Reading the interface between a minibinder and an HNH endonuclease

A phenylalanine on a loop marks this site on the target, an HNH endonuclease from Planctomycetota. The binder is an 85-residue minibinder that meets it with strands, loops and part of a helix. Every structure and outcome here comes from computation, not experiment.

Target sequence, possibly one domain of the protein: MAKCDEGYLCDVCGQPVERLFESDLYLRYVIGMLDPEVLHTTPERHTKCNPALAQFIVHEKFTPVECVGDFDKRNLDAAFVHQREQLVTRGYERLRELARLDLPIVDYPLPEFRGKFAR

Starting binder: SEEEVKEIKKEFKEELEKMGPEKVILGLIPIKRDGKPSFAVEVFIKLPGEEWMPVVVVEEAESLEEAKEILEEAVKEAEEIVKAQ

Predicted starting complex, target first:
Amino acid sequence: MAKCDEGYLCDVCGQPVERLFESDLYLRYVIGMLDPEVLHTTPERHTKCNPALAQFIVHEKFTPVECVGDFDKRNLDAAFVHQREQLVTRGYERLRELARLDLPIVDYPLPEFRGKFAR
Amino acid sequence: SEEEVKEIKKEFKEELEKMGPEKVILGLIPIKRDGKPSFAVEVFIKLPGEEWMPVVVVEEAESLEEAKEILEEAVKEAEEIVKAQ
Repeated sequence: MAKCDEGYLCDVCGQPVERLFESDLYLRYVIGMLDPEVLHTTPERHTKCNPALAQFIVHEKFTPVECVGDFDKRNLDAAFVHQREQLVTRGYERLRELARLDLPIVDYPLPEFRGKFAR
Repeated sequence: SEEEVKEIKKEFKEELEKMGPEKVILGLIPIKRDGKPSFAVEVFIKLPGEEWMPVVVVEEAESLEEAKEILEEAVKEAEEIVKAQ
């Protein structure tokens, strides 16, 4: 029993994260926000269970998520929101693309973030 | 509480804005983790002539006191970024 199997449960709702494109952990990884060395130790979560990030996914196959309060993207600087939506939506599309590929995890990030954490 | 969160955000946002960034986005967002109340902390700064840059990217705290510690470290990191200009 590998820790990866137990790491597939969302730490918010307790249900399995069954698809790569449903993973908040891997979304953050592919957009350059997580070191691959911490993937095994960082809690897994559904994208929809992290509205602070998921609100920036603008994609026909993703049910929009709202973030409540002052960090709702409608309350933020428009240029910031545009920049963030571009990055996060590209990350989401990357995760859906990866489901059809057989790549090593080190190659999952978007091109501009590959090798960011290489030593 | 909601009022404590708003005051903390205001205090740290104002501190960050005084040191050089032209704009600051600070998120102190109540969340749940393993059924426990927690906070997600995010800090981004915009320096003149630069794109938005992250200082804190989705760090989680189990209490407002831990969130304040994360924000205090973010101020130190932002100060170093500004001094490197």

Each round edits the incumbent, the best design so far, which is replaced only when a variant ranks higher.

Q: Binder E42, on the second strand, lies against target F71 and forms a salt bridge with target R84. If E42N were the only difference, would predicted binding stay the same?

A: No, it would decrease, and no reliable pose emerges. Asparagine is neutral and may be too short to reach R84.

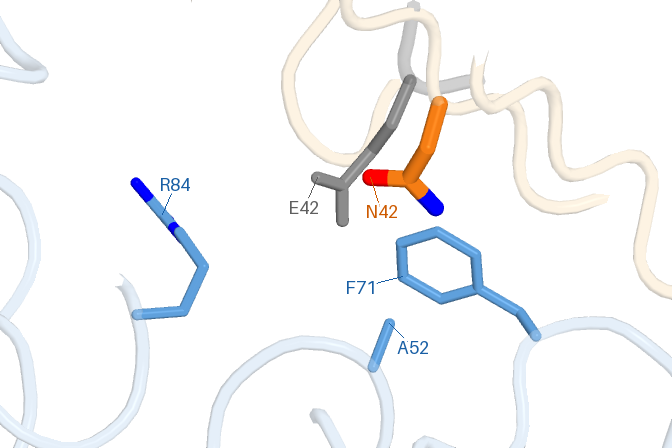
E42N beside target A52, F71 and R84, with the old side chain gray, the new one orange and target residues blue. In every panel, a dashed line is a polar contact in that particular model; only those that persist from model to model count as bonds in the text.

Q: Binder I25, on the first strand, touches target F71 and F80, while binder F44, on the second, touches target F80 and R84. True or false: I25D+F44Y changes predicted binding very little.

A: False; it deteriorates, and the binder's placement becomes uncertain. A charge among aromatic rings is probably costly, though this round cannot separate the edits.

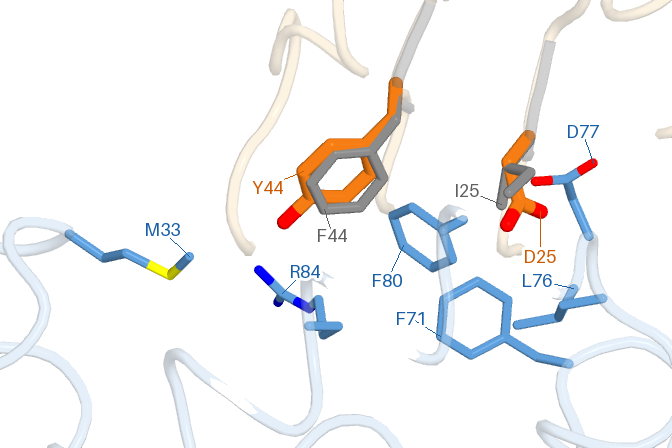
I25D+F44Y laid onto the incumbent's pose, near target F71, F80 and R84.

Q: Binder G27, on the first strand, grazes target F71. Binder E60, on the fourth, pairs with target R45 near the like-charged target D11. Would G27W+E60R outcompete the incumbent?

A: No, it is predicted to lose, with no dependable pose. Crowding by tryptophan or repulsion between arginines could be responsible.

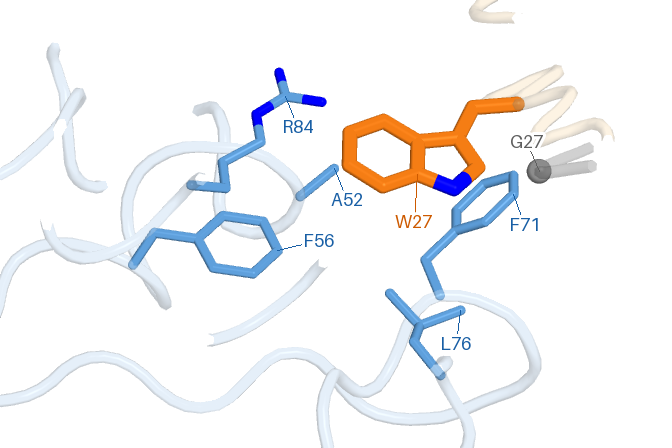
G27W near target A52, F71 and L76.

Q: Binder I25 rests against target F71 and F80. Is predicted binding preserved, improved or reduced following I25H?

A: Reduced, and the docking is unclear. Those rings probably prefer a hydrocarbon neighbor to a polar one.

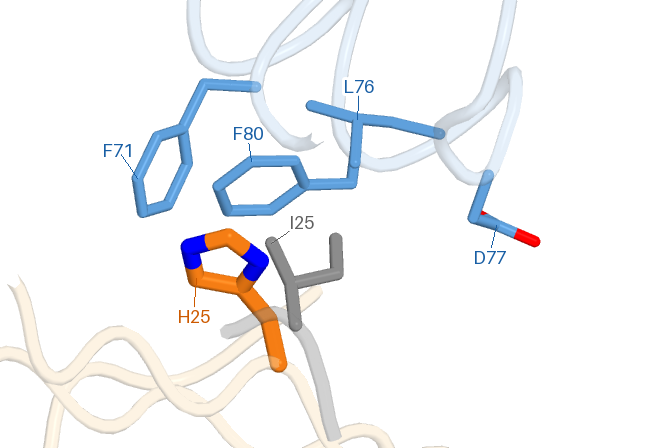
I25H near target F71, L76 and F80.

Q: Binder E51, in a loop, only brushes target Q83. Is E51L likely to strengthen binding?

A: No, it is predicted to weaken it, leaving no trustworthy pose. So marginal a contact does not explain the loss.

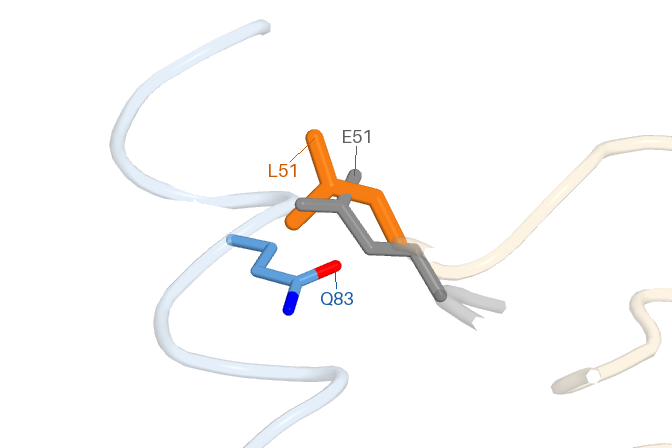
E51L beside target Q83.

Q: Binder F44 leans on target F80 and R84. Is predicted binding preserved with F44Y alone?

A: No, it is reduced, and the complex is poorly defined. The added hydroxyl may lack room or a partner.

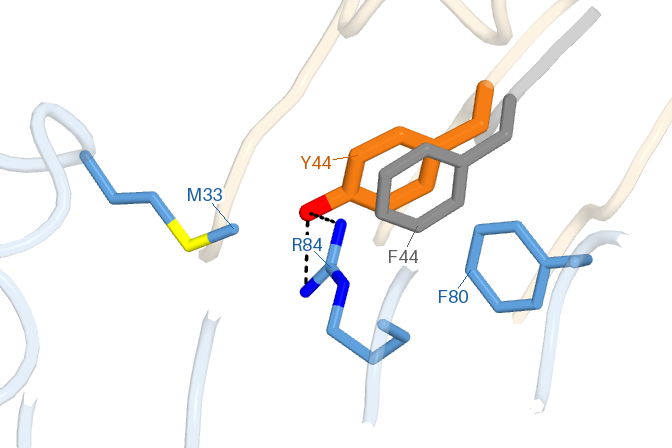
F44Y near target M33, F80 and R84.

Q: Binder G27 scarcely reaches target F71. If G27K were the only difference, would predicted binding stay the same?

A: No, it would fall, with no settled pose. As with tryptophan, a large side chain may hold the strand away from the target.

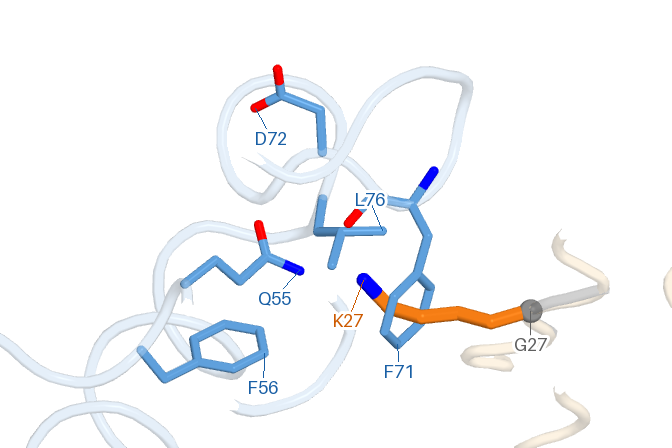
G27K laid onto the incumbent's pose, near target F56, F71 and L76.

Q: The ring of binder F44 meets target F80 and R84. True or false: F44E changes predicted binding very little.

A: False; it deteriorates, and no convincing pose results. Any attraction to R84 apparently cannot replace aromatic packing.

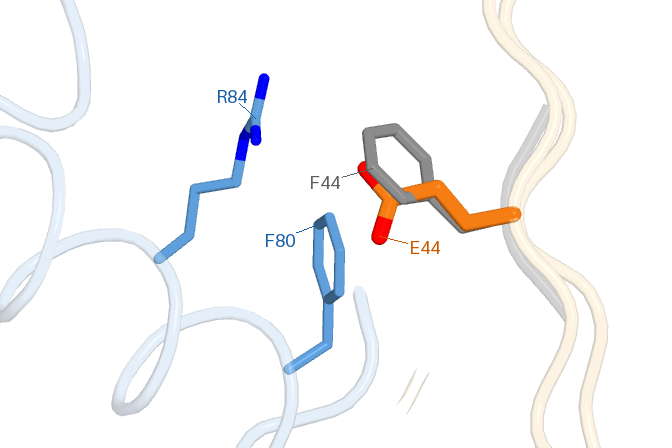
F44E laid onto the incumbent's pose, near target F80 and R84.

Q: Binder E60 bridges to target R45 but sits close to target D11, another acid. Would E60K outcompete the incumbent?

A: No, it is expected to lose, and its placement is uncertain. Pairing with R45 seems to matter more than relieving repulsion from D11.

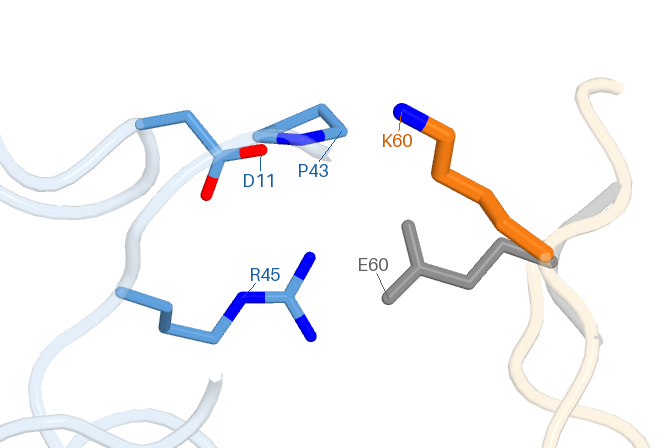
E60K laid onto the incumbent's pose, near target D11 and R45.

Q: Binder D34, in a loop, shares a backbone-to-backbone hydrogen bond with target D11. Is predicted binding preserved, improved or reduced following D34V?

A: Greatly improved, and D34V is carried forward. Valine keeps the hydrogen bond and also packs against D11. Binder I31 gains contact with target R45, although binder E42 loses its bridge to target R84. Replacing an acid beside another acid plausibly lets the loop settle closer.

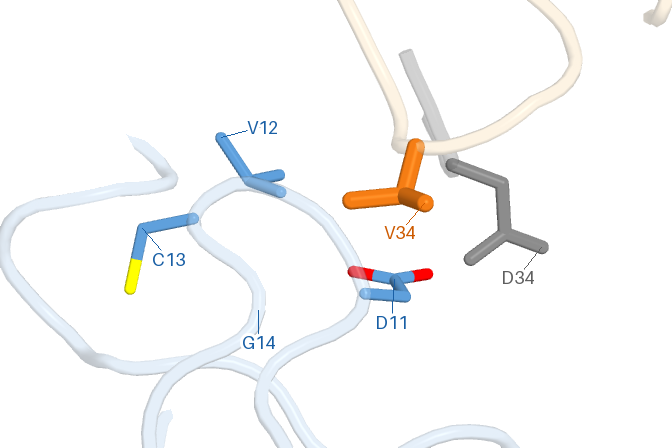
D34V beside target D11 and V12.

Q: Binder E51 makes only glancing contact with target Q83. Is E51N likely to strengthen binding?

A: No, predicted binding is far weaker. Asparagine still just skims Q83. Binder E42 regains its bridge, but binder I31 loses its packing with target R45, as do binder R33 and V34 with target D11. The local contact does not explain these distant shifts.

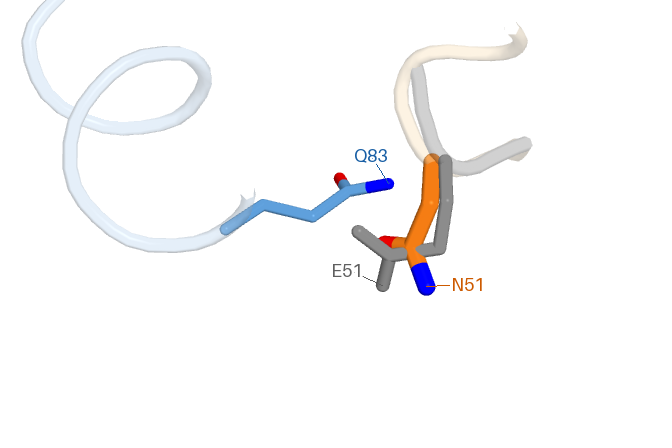
E51N beside target Q83.

Q: Binder I29, on the first strand, sits against target F71. Is predicted binding preserved in the I29L variant?

A: No, it is sharply reduced. Leucine still meets F71, but binder I31 parts from target R45. Isoleucine's branch near the backbone may hold this strand in better shape.

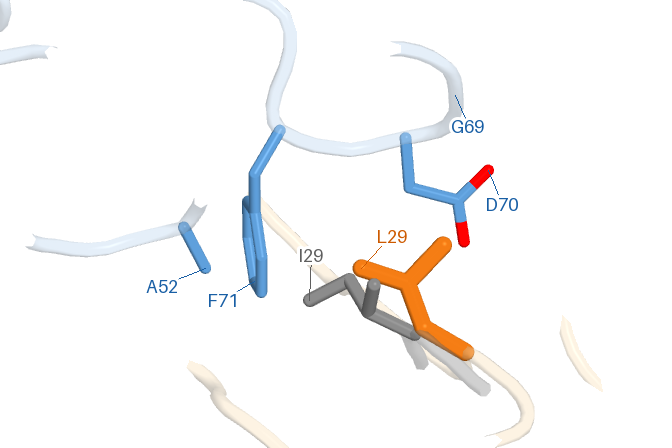
I29L near target A52 and F71.

Q: Binder V58, in a loop, touches target R28, M33 and L34. If V58F were the only difference, would predicted binding stay the same?

A: No, it would increase, so V58F joins the incumbent. The ring keeps target R28 and M33 and trades L34 for L53. Binder I29 reaches target A52, binder W52 reaches target A79, and binder E42 again bridges to target R84. Fuller packing seems to outweigh the loss of binder V34's packing with target D11 and W52's backbone hydrogen bond to target Q83.

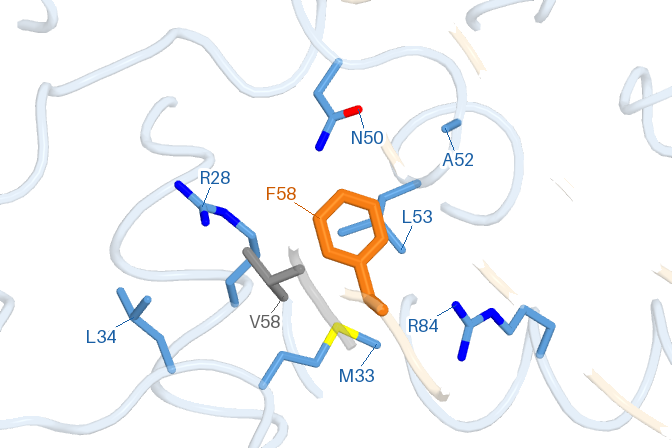
V58F among target R28, M33, L34 and L53.

Q: Binder R33, in a loop, lies against target D11, near the like-charged target R45. True or false: R33K changes predicted binding very little.

A: False; it deteriorates. Lysine adds a salt bridge to D11, but the contacts with target A52 and A79 just gained disappear, along with binder V57's backbone hydrogen bond to target R84. The new bridge apparently cannot repay those losses.

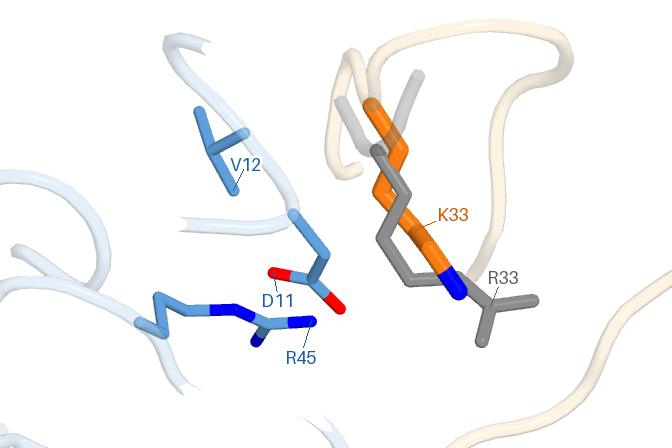
R33K near target D11, V12 and R45.

Q: Binder E42 touches target F71 and bridges to target R84. Binder V57, in a loop, touches target M33 and makes a backbone hydrogen bond to R84. Would E42Q+V57D outcompete the incumbent?

A: Yes, it is predicted to, and both edits are kept. Binder Q42 stays against F71 and hydrogen-bonds to R84 and the backbone of target A52. Binder D57 retains valine's contacts and takes over the salt bridge to R84. Binder W52 also recovers its bond to target Q83, and binder F58 reaches target N50. Relocating the charge may give R84 a better set of partners, but neither edit can be credited alone.

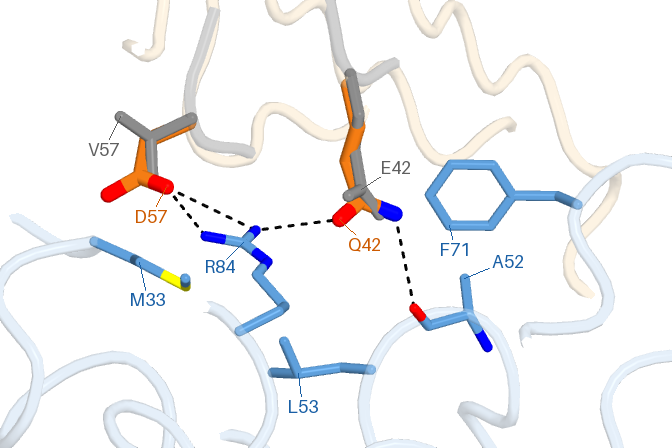
E42Q+V57D near target M33, A52, F71 and R84.

Q: Binder F44 still contacts target F80 and R84. Is predicted binding preserved, improved or reduced following F44V?

A: Greatly reduced. Valine reaches only F80. Binder Q42 loses its hydrogen bond to target A52, binder D57 loses its backbone bond to R84, and binder F58 shifts away from target R28. Valine is probably too small to support this cluster.

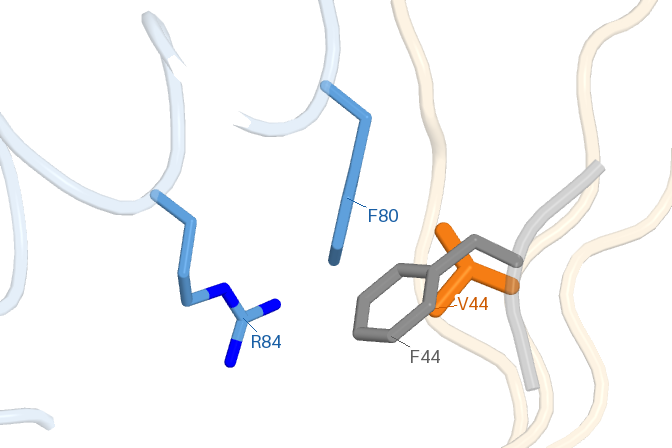
F44V beside target F80 and R84.

Q: Binder Q42 touches target F71 and hydrogen-bonds to target A52 and R84. Is Q42F likely to strengthen binding?

A: No, it is expected to weaken it. The ring lies against A52 and F71 but makes neither hydrogen bond, and binder I29, D57 and F58 each lose some contact. This position seems to need a polar tip as well as reach.

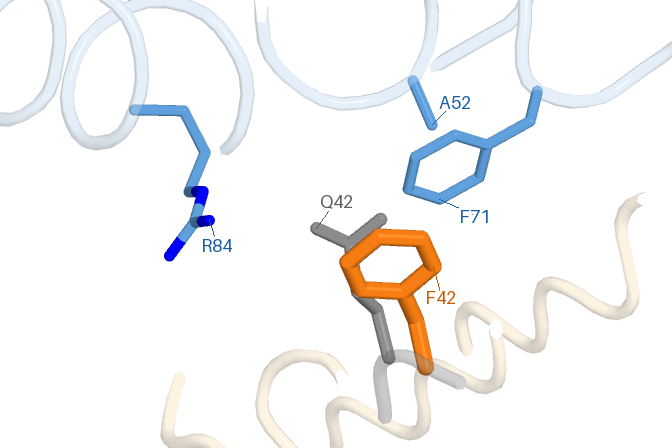
Q42F near target A52, F71 and R84.

Q: Binder R33 rests on target D11. Is predicted binding preserved in the R33M variant?

A: No, it is reduced. Methionine keeps that contact, but binder I31 leaves target R45 and binder Q42 loses its hydrogen bonds to target A52 and R84. Since lysine also falls short, arginine's particular shape may help maintain the pose.

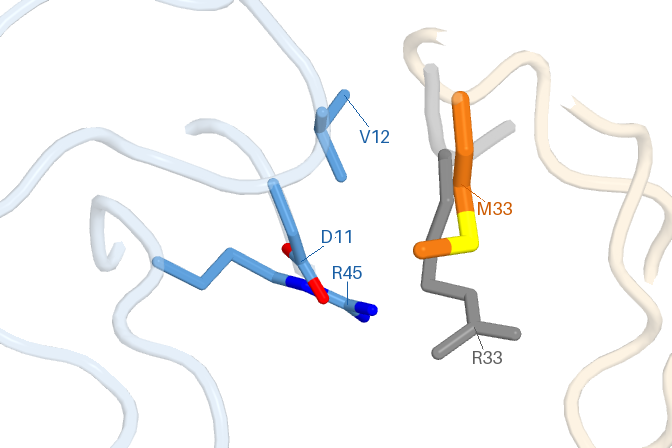
R33M near target D11, V12 and R45.

Q: Binder E60, still near target D11, now forms salt bridges with target R28 and R45. If E60F were the only difference, would predicted binding stay the same?

A: No, it would drop steeply. The ring contacts target R28, R45 and N50, but the bridges are gone. Binder R33 gains a bridge to D11, while binder V34 loses its backbone bond there and binder I29 and I31 lose packing. As the lysine variant also suggests, this position probably needs a negative charge.

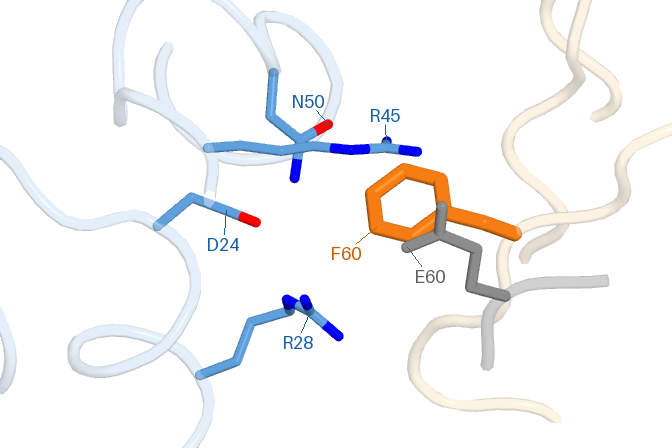
E60F near target R28, R45 and N50.

The best design overall is D34V+E42Q+V57D+V58F. It is predicted to bind far better than the start, with a confidently modelled interface.

Final binder: SEEEVKEIKKEFKEELEKMGPEKVILGLIPIKRVGKPSFAVQVFIKLPGEEWMPVVDFEEAESLEEAKEILEEAVKEAEEIVKAQ

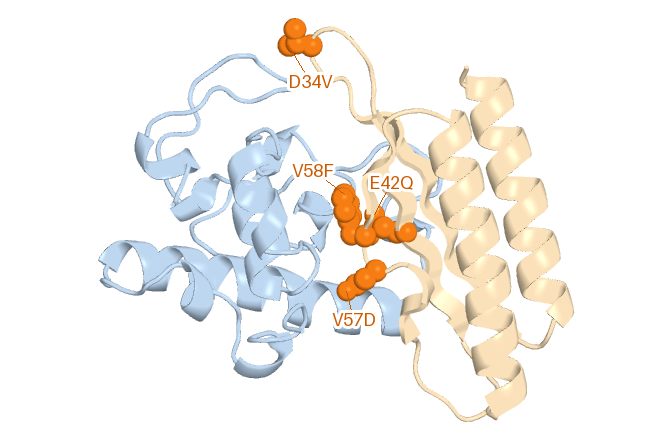
The whole final complex, with the target pale blue, the binder pale orange and side chains that differ from the start as orange spheres.

The predictions favor a binder that covers target F71 and F80 with closely fitted nonpolar side chains: isoleucine at binder positions 25 and 29 and phenylalanine at 44, with glycine leaving room at 27. Binder W52 adds to the cover of F80, and phenylalanine at binder position 58 extends the packing around target R28 and M33.

Around that core, they favor glutamine at binder position 42 together with aspartate at 57 for target R84, and glutamate at 60 for target R28 and R45. Beside target D11, they prefer arginine at binder position 33 and valine at 34. Binder K9 and K23 pair with target D70 and D77, though neither is varied, and binder E51 is preferred for reasons the contacts leave open.

The predictions disfavor polar side chains at binder position 25, bulk at 27, leucine at 29 and an acid at 34. They also count against a shorter or nonpolar side chain at 42, a smaller or more polar one at 44, and losing the negative charge at 60.